Editing an antibody against a bacterial cytoskeletal protein

A lone tyrosine lies among the isoleucines on the strands of this site, with charged loops nearby. The target is a polymer-forming cytoskeletal protein from bacteria, and the binder is an antibody Fv.

Target: MKASPRTISIINKGCHLEGNFDFKGYLIVAGTLKGTLNADTVITEEGSTITATITSTFLTVAGAFRGEITTTDTLTLLKTSDVSACIRCGKLIIEEGCTVNGKICALPRRS

Starting design: VH: QVQLQQPGAELVKPGASVKLSCKASGYIFEGSSIHWVKQRPGHGLEWIGEIKIKKGTTNYNEKIQKKATLTADKSSSTAFMQLSSLTSEDSAVYYCARSYLLPYFDVWGAGTTVTVSS VL: DILLTQSPAILSVSPGERVSFSCRASQSIENQLHWYQQRTNGSPRLLIKYVTLSSSGIPSRFSGSGSGTDFTLSINSVESEDIANYYCQQSYSGSLTFGSGTKLEIK

Computed backbone of the complex, before any changes:
């Protein structure tokens, strides 16, 4: 069976959004976002600015991020990223050249 | 510094096989897919297929006769395409290209020119 | 397979003119359309992804628009270095396809 089409949501350059956001599938953020964000996969572009509490399965950061990150599988910080956050993730990949401030918290626990 | 390195040329005889290489550097190879793209002289770009490096899963262009077999070696960060039963129609430049999380090609090799002649 | 038709096959313009490249899909591909530049004897280079998002390092004179079946790449002031072939590519289907290409020439 050929692959099904997937939904790609885009917050484009020049957009300034604030609120509580829930997306399924993939979200590309090239603009400015504030608040809370839940999605399966989030990819931020160089030049983007996010101030948020993010929950996702995958997150790849190339822009500025401030707040809290919970990424249940893989968090990737690309060379151009500038991150100040409390980070909880399963796997952390950091490219040489990125800026990271804050702390990396313990892996998720069952309660 | 993300690069895909390909040999420049291969000269082969009709009916033979050739194995083209694509060596990746400057990034985490296992997290990507490598795609192969054919370009005959004076023609456009034709997608051949992809290999997802982590699991070795392949996906081929079903609209063309399958001549290619895609493999990868994680330890050498190298993807391969073997072309079999070559004819003059297979003379072309073959590019490898990377997709990372989304299916666009942000890094391309310089291409290998395959010439099939008697 | 999703057919991408680019027209015209050749565009010939003077330096400094605005130029637009057309890509039409045989069915809706939503926003899953990407653009590449290929200079003579060079490899393709990603210009625009997902219709409007510039790739890193691409001059601001390049822009994209469209949705569904009709897509446009524009150069607002053509420079001599823009002499190349331009290809669109869709990723809506798992069987990826490229457009037929448009060659840009400078008068």
């Amino acid at each position: 069976m050929k692959a099904s089409p997937r939904t790609i949501s885009i917050i484009n350059k020049g957009c300034h959004l604030e609120g509580n956001f829930d997306f399924k599938g993939y979200l590309i953020v090239a603009g400015t976002l504030k608040g809370t964000l839940n999605a399966d996969t989030v990819i931020t572009e160089e030049g983007s600015t996010i101030t948020a509490t993010i929950t996702s399965t995958f997150l790849t950061v190339a822009g500025a991020f401030r707040g809290e990150i919970t990424t249940t599988d893989t968090l990737t910080l690309l060379k151009t990223s500038d991150v100040s956050a409390c980070i909880r993730c399963g796997k952390l990949i950091i490219e040489e050249g990125c800026t990271v401030n804050g702390k990396i918290c313990a892996l998720p626990r069952r309660s | 510094q993300v690069q895909l390195q390909q040999p420049g040329a291969e000269l082969v005889k009709p009916g033979a096989s050739v194995k083209l290489s694509c060596k990746a550097s400057g990034y985490i190879f296992e997290g990507s897919s490598i795609h192969w793209v054919k370009q005959r002289p004076g023609h456009g770009l034709e997608w051949i297929g992809e290999i997802k490096i982590k699991k070795g899963t392949t996906n081929y262009n079903e609209k063309i006769q399958k001549k290619a077999t895609l493999t990868a070696d994680k330890s050498s960060s190298t993807a391969f395409m073997q072309l079999s039963s070559l004819t003059s129609e297979d003379s072309a430049v073959y590019y490898c290209a990377r997709s990372y999380l989304l299916p666009y090609f942000d890094v391309w090799g310089a291409g290998t020119t395959v010439t099939v002649s008697s | 397979d999703i057919l991408l038709t680019q027209s015209p096959a050749i565009l010939s313009v003077s330096p400094g003119e605005r130029v637009s490249f057309s890509c039409r899909a045989s069915q809706s591909i939503e926003n899953q359309l990407h653009w590449y530049q290929q200079r003579t004897n060079g490899s393709p280079r990603l210009l625009i992804k997902y219709v409007t998002l510039s790739s890193s390092g691409i001059p601001s004179r390049f822009s994209g628009s469209g949705s569904g079946t009709d897509f446009t790449l524009s150069i607002n002031s053509v420079e001599s270095e823009d002499i190349a072939n331009y290809y669109c590519q869709q990723s809506y289907s798992g069987s990826l396809t490229f457009g037929s290409g448009t060659k840009l020439e400078i008068k």

All structures and binding effects here are computed rather than measured, and may be mistaken. Binder residues are marked HC (heavy chain) or LC (light chain) and numbered sequentially along each chain; unmarked residues belong to the target. Each step edits the incumbent, the best design so far, and is compared with it.

Q: LC Y92, in CDR-L3, rests against the target's P5. Is LC Y92R worth synthesizing for tighter binding?

A: Probably not; predicted binding looks unchanged, and the incumbent stays. The arginine sits near the like-charged R6, and LC Q32 loses its hydrogen bond to the R6 backbone. Neither obviously helps, so the contacts leave the tolerance unexplained.

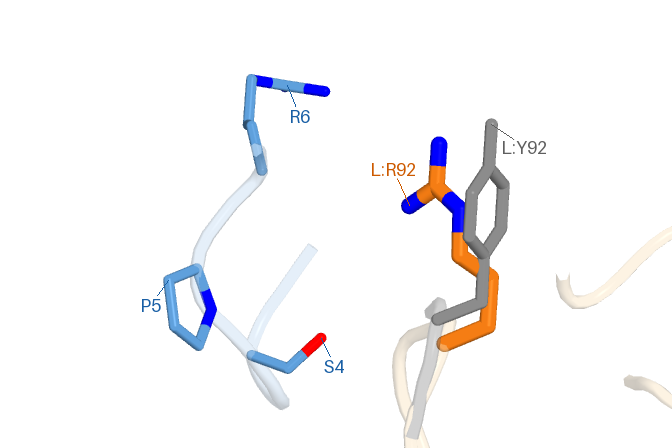
LC Y92R beside target S4, P5 and R6, with the old side chain gray, the new one orange and target residues blue. These views use one predicted model apiece and draw its polar contacts as dashes; some don't hold up in repeat predictions, and the text doesn't count them.

Q: LC Q32, in CDR-L1, hydrogen-bonds to the R6 backbone. How does LC Q32H alter recognition?

A: Predicted recognition improves, and this becomes the incumbent. The histidine only grazes P5, R6 and I8 in this model. Elsewhere, LC T52 gains a backbone hydrogen bond with N12, and LC L53 trades I10 for E45. The ring may seat the light chain better, though its own contacts explain little.

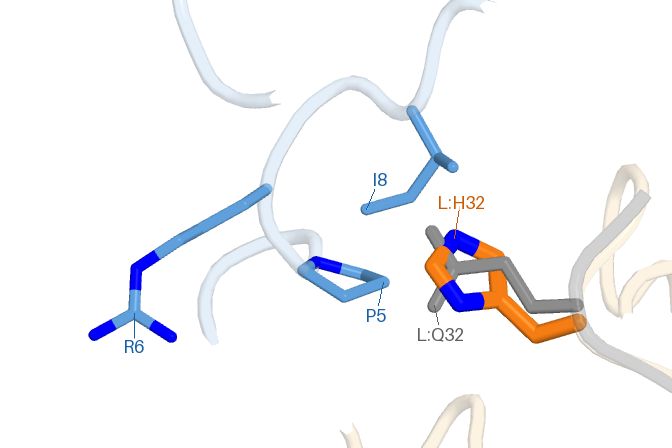
LC Q32H with target P5, R6 and I8.

Q: LC H32 grazes P5, R6 and I8, while LC Y92 leans on P5. Is LC H32Y with LC Y92D a gain, a loss or neutral?

A: Neutral, by prediction, so neither edit is kept. The new tyrosine lies against S4 and I8 and bonds to the backbone of P5 and R6. The aspartate forms a salt bridge with K2 and a backbone bond with A3, and LC S91 bonds to S4. However, LC N31 loses its bond to the I8 backbone, which may offset these additions.

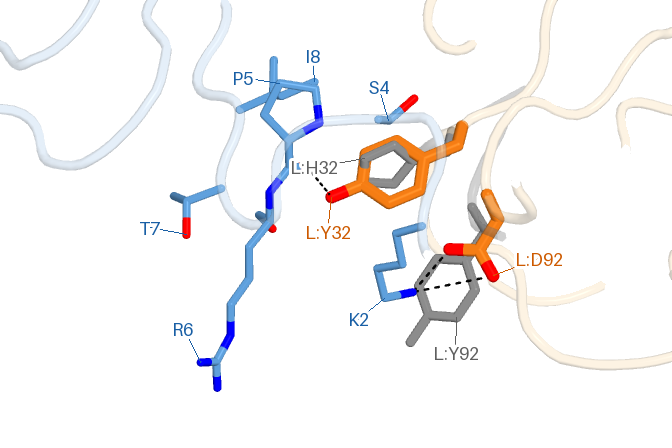
LC H32Y and LC Y92D with target K2 and S4 through I8.

Q: HC L102, in CDR-H3, nestles against Y26, I28 and I43. Would HC L102T be worth making?

A: No, it is predicted to bind worse. Threonine retains only Y26, and new contacts between HC L101 and Y26 do not make up the difference. The shorter, more polar side chain probably leaves the hydrophobic isoleucines poorly covered.

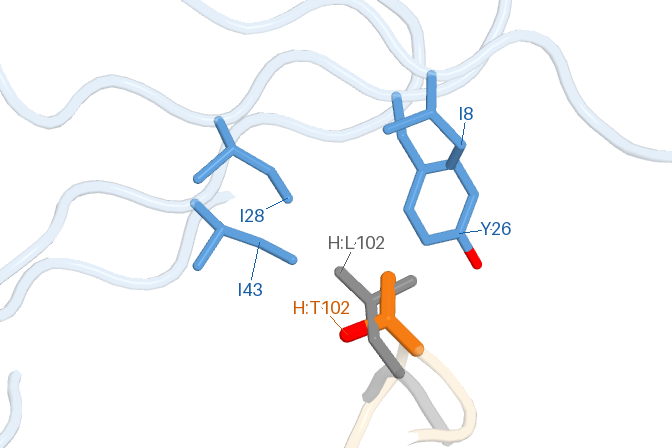
HC L102T with target I8, Y26, I28 and I43.

Q: Next door, HC L101 touches I43. What does HC L101P do to recognition?

A: Recognition improves in the prediction, and the proline joins the incumbent. It touches I43 just as leucine did, so contacts do not explain the gain. Proline restricts backbone motion and may hold CDR-H3 in a shape that suits the site.

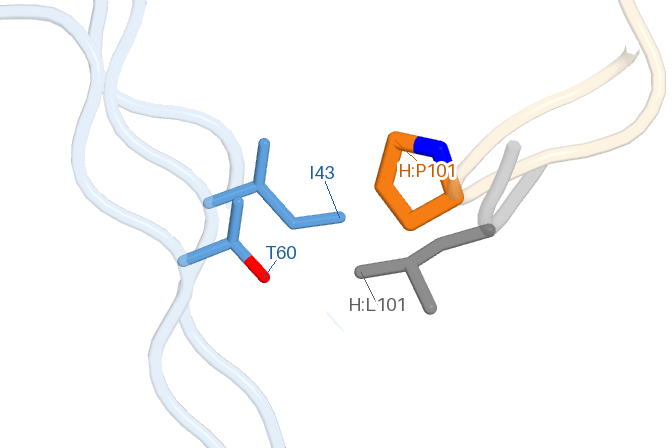
HC L101P with target I43 and T60.

Q: In CDR-L2, LC Y50 covers I8 and I28, and LC S54 brushes K13. How should LC Y50W with LC S54Y be labelled?

A: A large predicted loss. Tryptophan adds I10, but the new tyrosine finds no lasting partner, and LC S56 loses its hydrogen bond to E46. The extra bulk may displace the loop, though neither edit can be blamed alone.

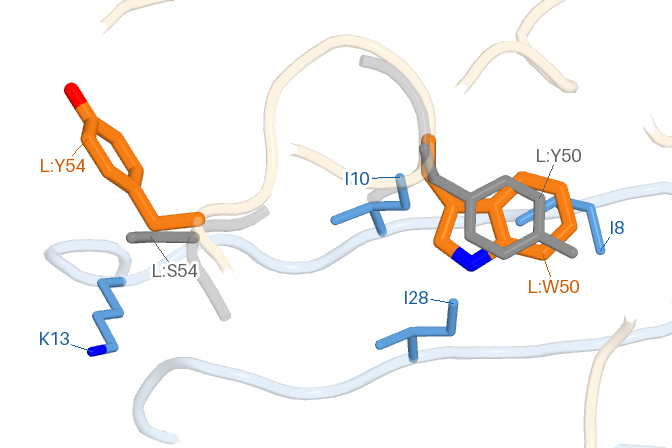
LC Y50W and LC S54Y with target I8, I10, K13 and I28.

Q: HC I28, in CDR-H1, lies against E95. Does HC I28L merit synthesis?

A: Probably not; computed binding is about the same, and the edit is set aside. Leucine contacts I93 instead. This patch seems to accept either shape of aliphatic side chain.

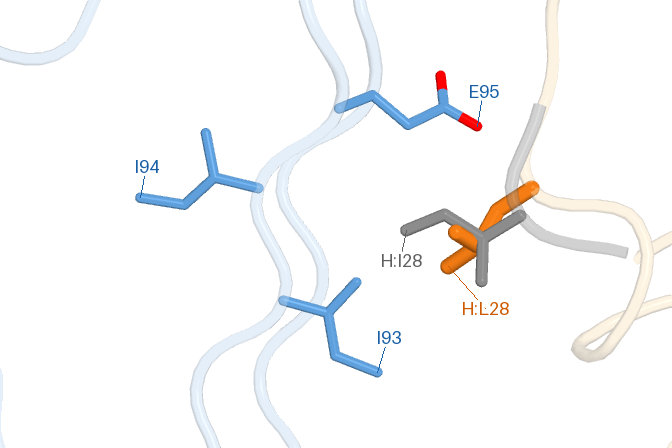
HC I28L with target I93, I94 and E95.

Q: LC Y50 covers I8 and I28, and LC S56 hydrogen-bonds to E46. How do LC Y50L and LC S56N together affect recognition?

A: Modelled recognition worsens. Leucine reaches I8, I10 and I28, asparagine keeps the E46 bond, and HC Y100 gains a bond to T60. But HC L102 loses I28, and LC H32 loses the bond to the R6 backbone that it makes in the incumbent's model. The tyrosine may help position its neighbours, although the paired edits cannot be separated.

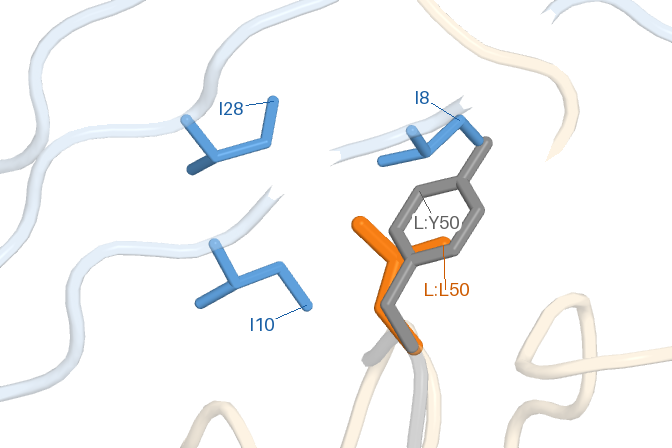
LC Y50L with target I8, I10 and I28.

Q: HC Y27 in CDR-H1 skims E95, and HC Y100 in CDR-H3 skims T60, T76 and L78. Is HC Y27F with HC Y100I a gain, a loss or neutral?

A: A loss, and a large one by prediction. Phenylalanine still skims E95, but isoleucine makes no stable contact, and LC T52 loses its backbone bond with N12. Tyrosine's reach at HC 100 may matter more than its light contacts suggest, but that edit is not tested alone.

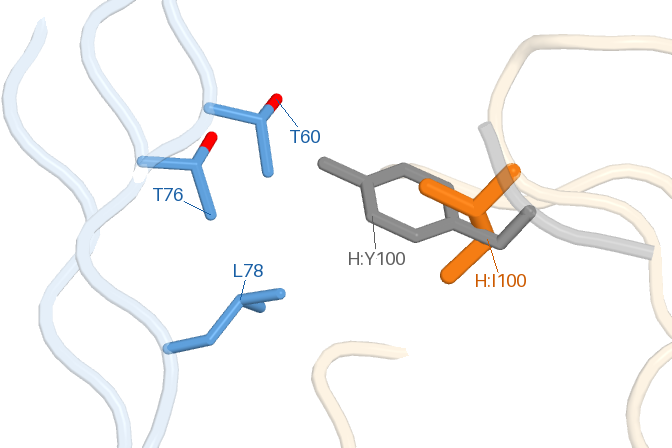
HC Y100I with target T60, T76 and L78.

Q: LC L53, in CDR-L2, sits against the target's I28. Is LC L53I worth making for tighter binding?

A: Probably not; expected binding hardly moves, and the incumbent stands. Isoleucine touches I10 and E45 as well as I28. It presumably buries much the same hydrophobic surface despite the wider reach.

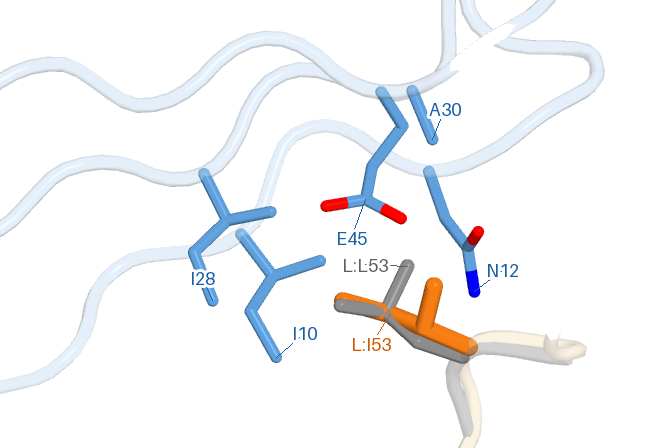
LC L53I with target I10, N12, I28, A30 and E45.

Q: LC N31, in CDR-L1, hydrogen-bonds to the I8 backbone. How does LC N31F change recognition?

A: Predicted recognition worsens sharply. Phenylalanine presses against I8 and I10, and LC Y50 also gains I10, but the asparagine's bond is gone. So are the LC H32 bond to R6 and the LC T52 backbone bond with N12. This strand's backbone probably needs a polar partner, which a bulky nonpolar ring cannot be.

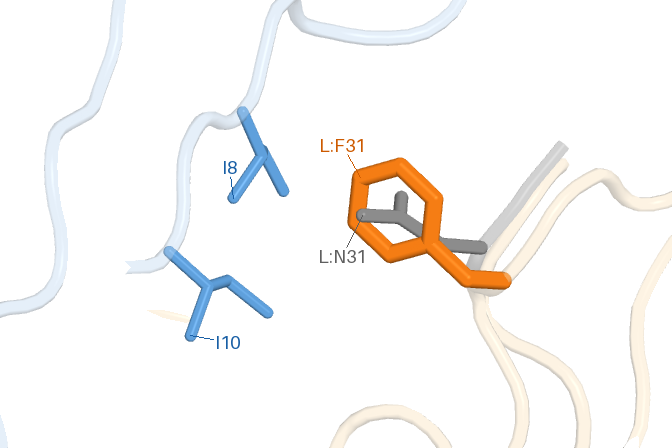
LC N31F with target I8 and I10.

Q: LC H32 bonds to the R6 backbone and rests on I8, while LC Y92 meets P5. Which label fits LC H32N with LC Y92F?

A: A predicted loss. Phenylalanine keeps P5, whereas asparagine lacks the R6 bond and scarcely reaches I8. That points toward the histidine's removal as the cause, without isolating it.

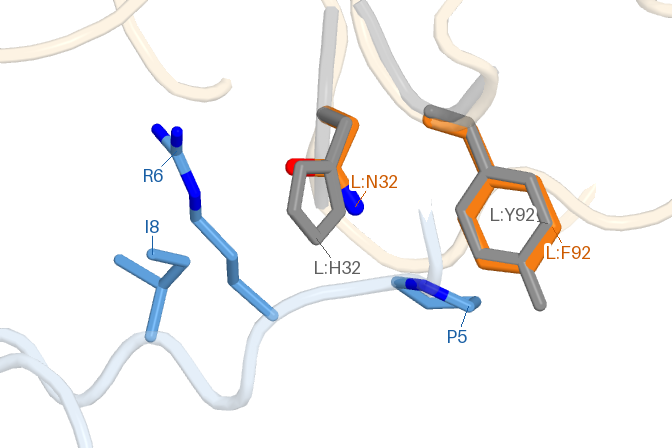
LC H32N and LC Y92F with target P5, R6 and I8.

Q: HC G31, in CDR-H1, has no consistent target contact, and LC L53 touches I28. Is HC G31L with LC L53I worth synthesizing?

A: Yes, likely so: predicted binding improves, and both edits enter the incumbent. The leucine settles against I93, and the isoleucine spans I10 and I28. Since LC L53I alone was neutral, the gain probably comes from HC L31 covering hydrophobic surface that glycine could not reach.

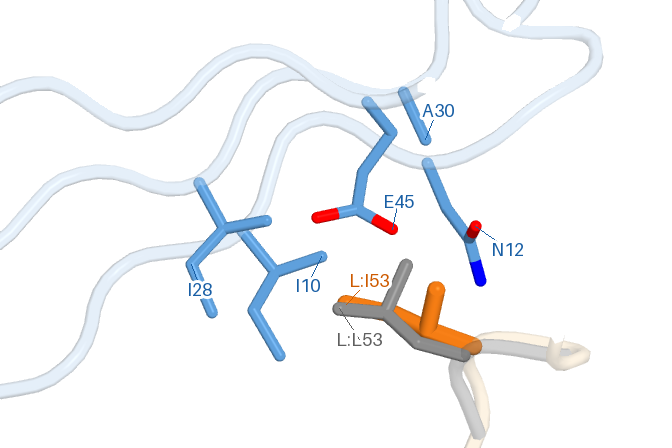
LC L53I with target I10, N12, I28, A30 and E45.

Q: LC S93 and LC G94, in CDR-L3, make no lasting contact with the target. How do LC S93D and LC G94D alter recognition?

A: Computed recognition is essentially unchanged, and neither is retained. The aspartates find no partner either, so their charges probably stay in solvent.

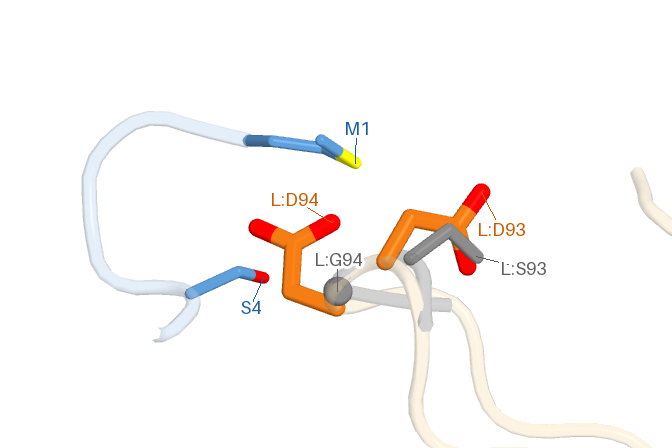
LC S93D and LC G94D with target M1 and S4.

Q: HC I28 lies against E95, and LC S55 in CDR-L2 stays clear of the target. Is HC I28L with LC S55M a gain, a loss or neutral?

A: Neutral in the prediction, leaving the incumbent in place. Leucine touches E95 and adds a backbone bond with it, methionine brushes K13, and LC S54 gains a backbone bond with K13. Meanwhile HC L102 loses I28 and LC S56 loses E46, so the changes may cancel.

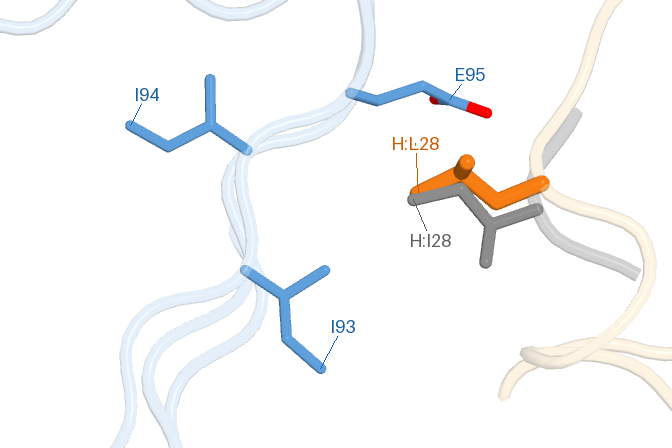
HC I28L with target I93, I94 and E95.

Q: LC H32 bonds to the R6 backbone and leans on I8. Would LC H32L be worth making?

A: No, it is predicted to bind far worse. Leucine keeps I8 but cannot supply the hydrogen bond, while HC Y100 loses L78 and LC Y92 loses P5. Glutamine made that bond yet trailed histidine, so the position seems to suit a ring that can also hydrogen-bond.

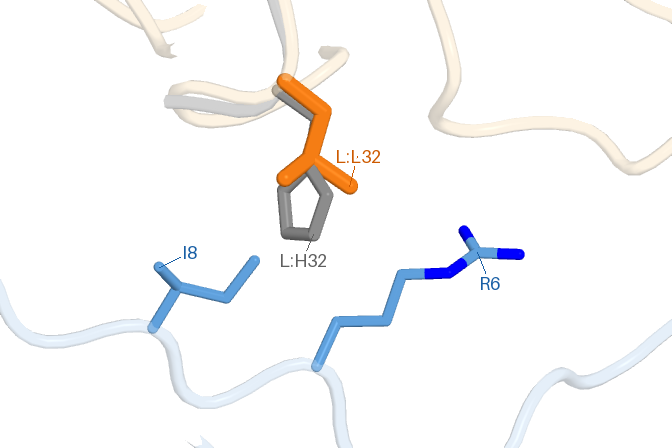
LC H32L with target R6 and I8.

The best design overall carries HC G31L, HC L101P, LC Q32H and LC L53I. It is predicted to bind far better than the starting design, with a confidently modelled interface.

Final design: VH: QVQLQQPGAELVKPGASVKLSCKASGYIFELSSIHWVKQRPGHGLEWIGEIKIKKGTTNYNEKIQKKATLTADKSSSTAFMQLSSLTSEDSAVYYCARSYPLPYFDVWGAGTTVTVSS VL: DILLTQSPAILSVSPGERVSFSCRASQSIENHLHWYQQRTNGSPRLLIKYVTISSSGIPSRFSGSGSGTDFTLSINSVESEDIANYYCQQSYSGSLTFGSGTKLEIK

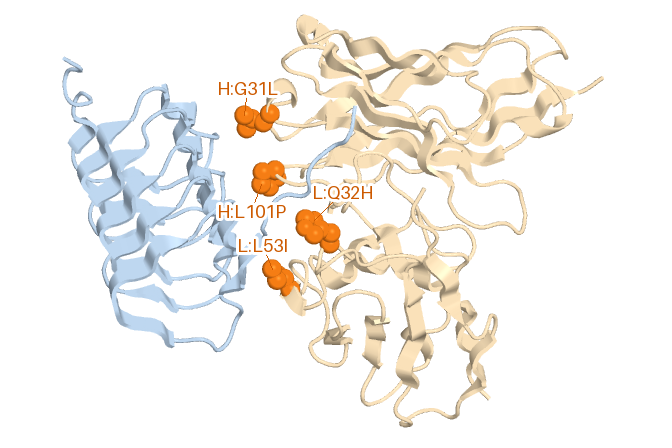
The whole final complex, with the target pale blue, the binder pale orange and side chains that differ from the start as orange spheres.

Q: What does this target want from a binder?

A: The predictions favor hydrophobic cover over its strands. Leucine at HC 102 spans Y26, I28 and I43, with proline at HC 101 beside it, and leucine at HC 31 reaches I93. Tyrosine at LC 50 and either leucine or isoleucine at LC 53 cover the patch around I8, I10 and I28. Tyrosine at HC 100, against T60 and L78, also looks worth keeping, though both tyrosines were only replaced in paired edits.

Along the backbone of R6 and I8, the predictions favor hydrogen-bonding side chains: histidine at LC 32 and asparagine at LC 31. Polar contacts complete the modelled rim, with LC T52 at N12, LC K49 at E45 and LC S56 at E46.

They argue against purely nonpolar replacements at LC 31 or LC 32, a small polar residue at HC 102, and enlarging LC 50 and LC 54 together. Charges at LC 92 to 94 bring no predicted benefit, and extra contacts tend not to pay when they cost existing backbone hydrogen bonds.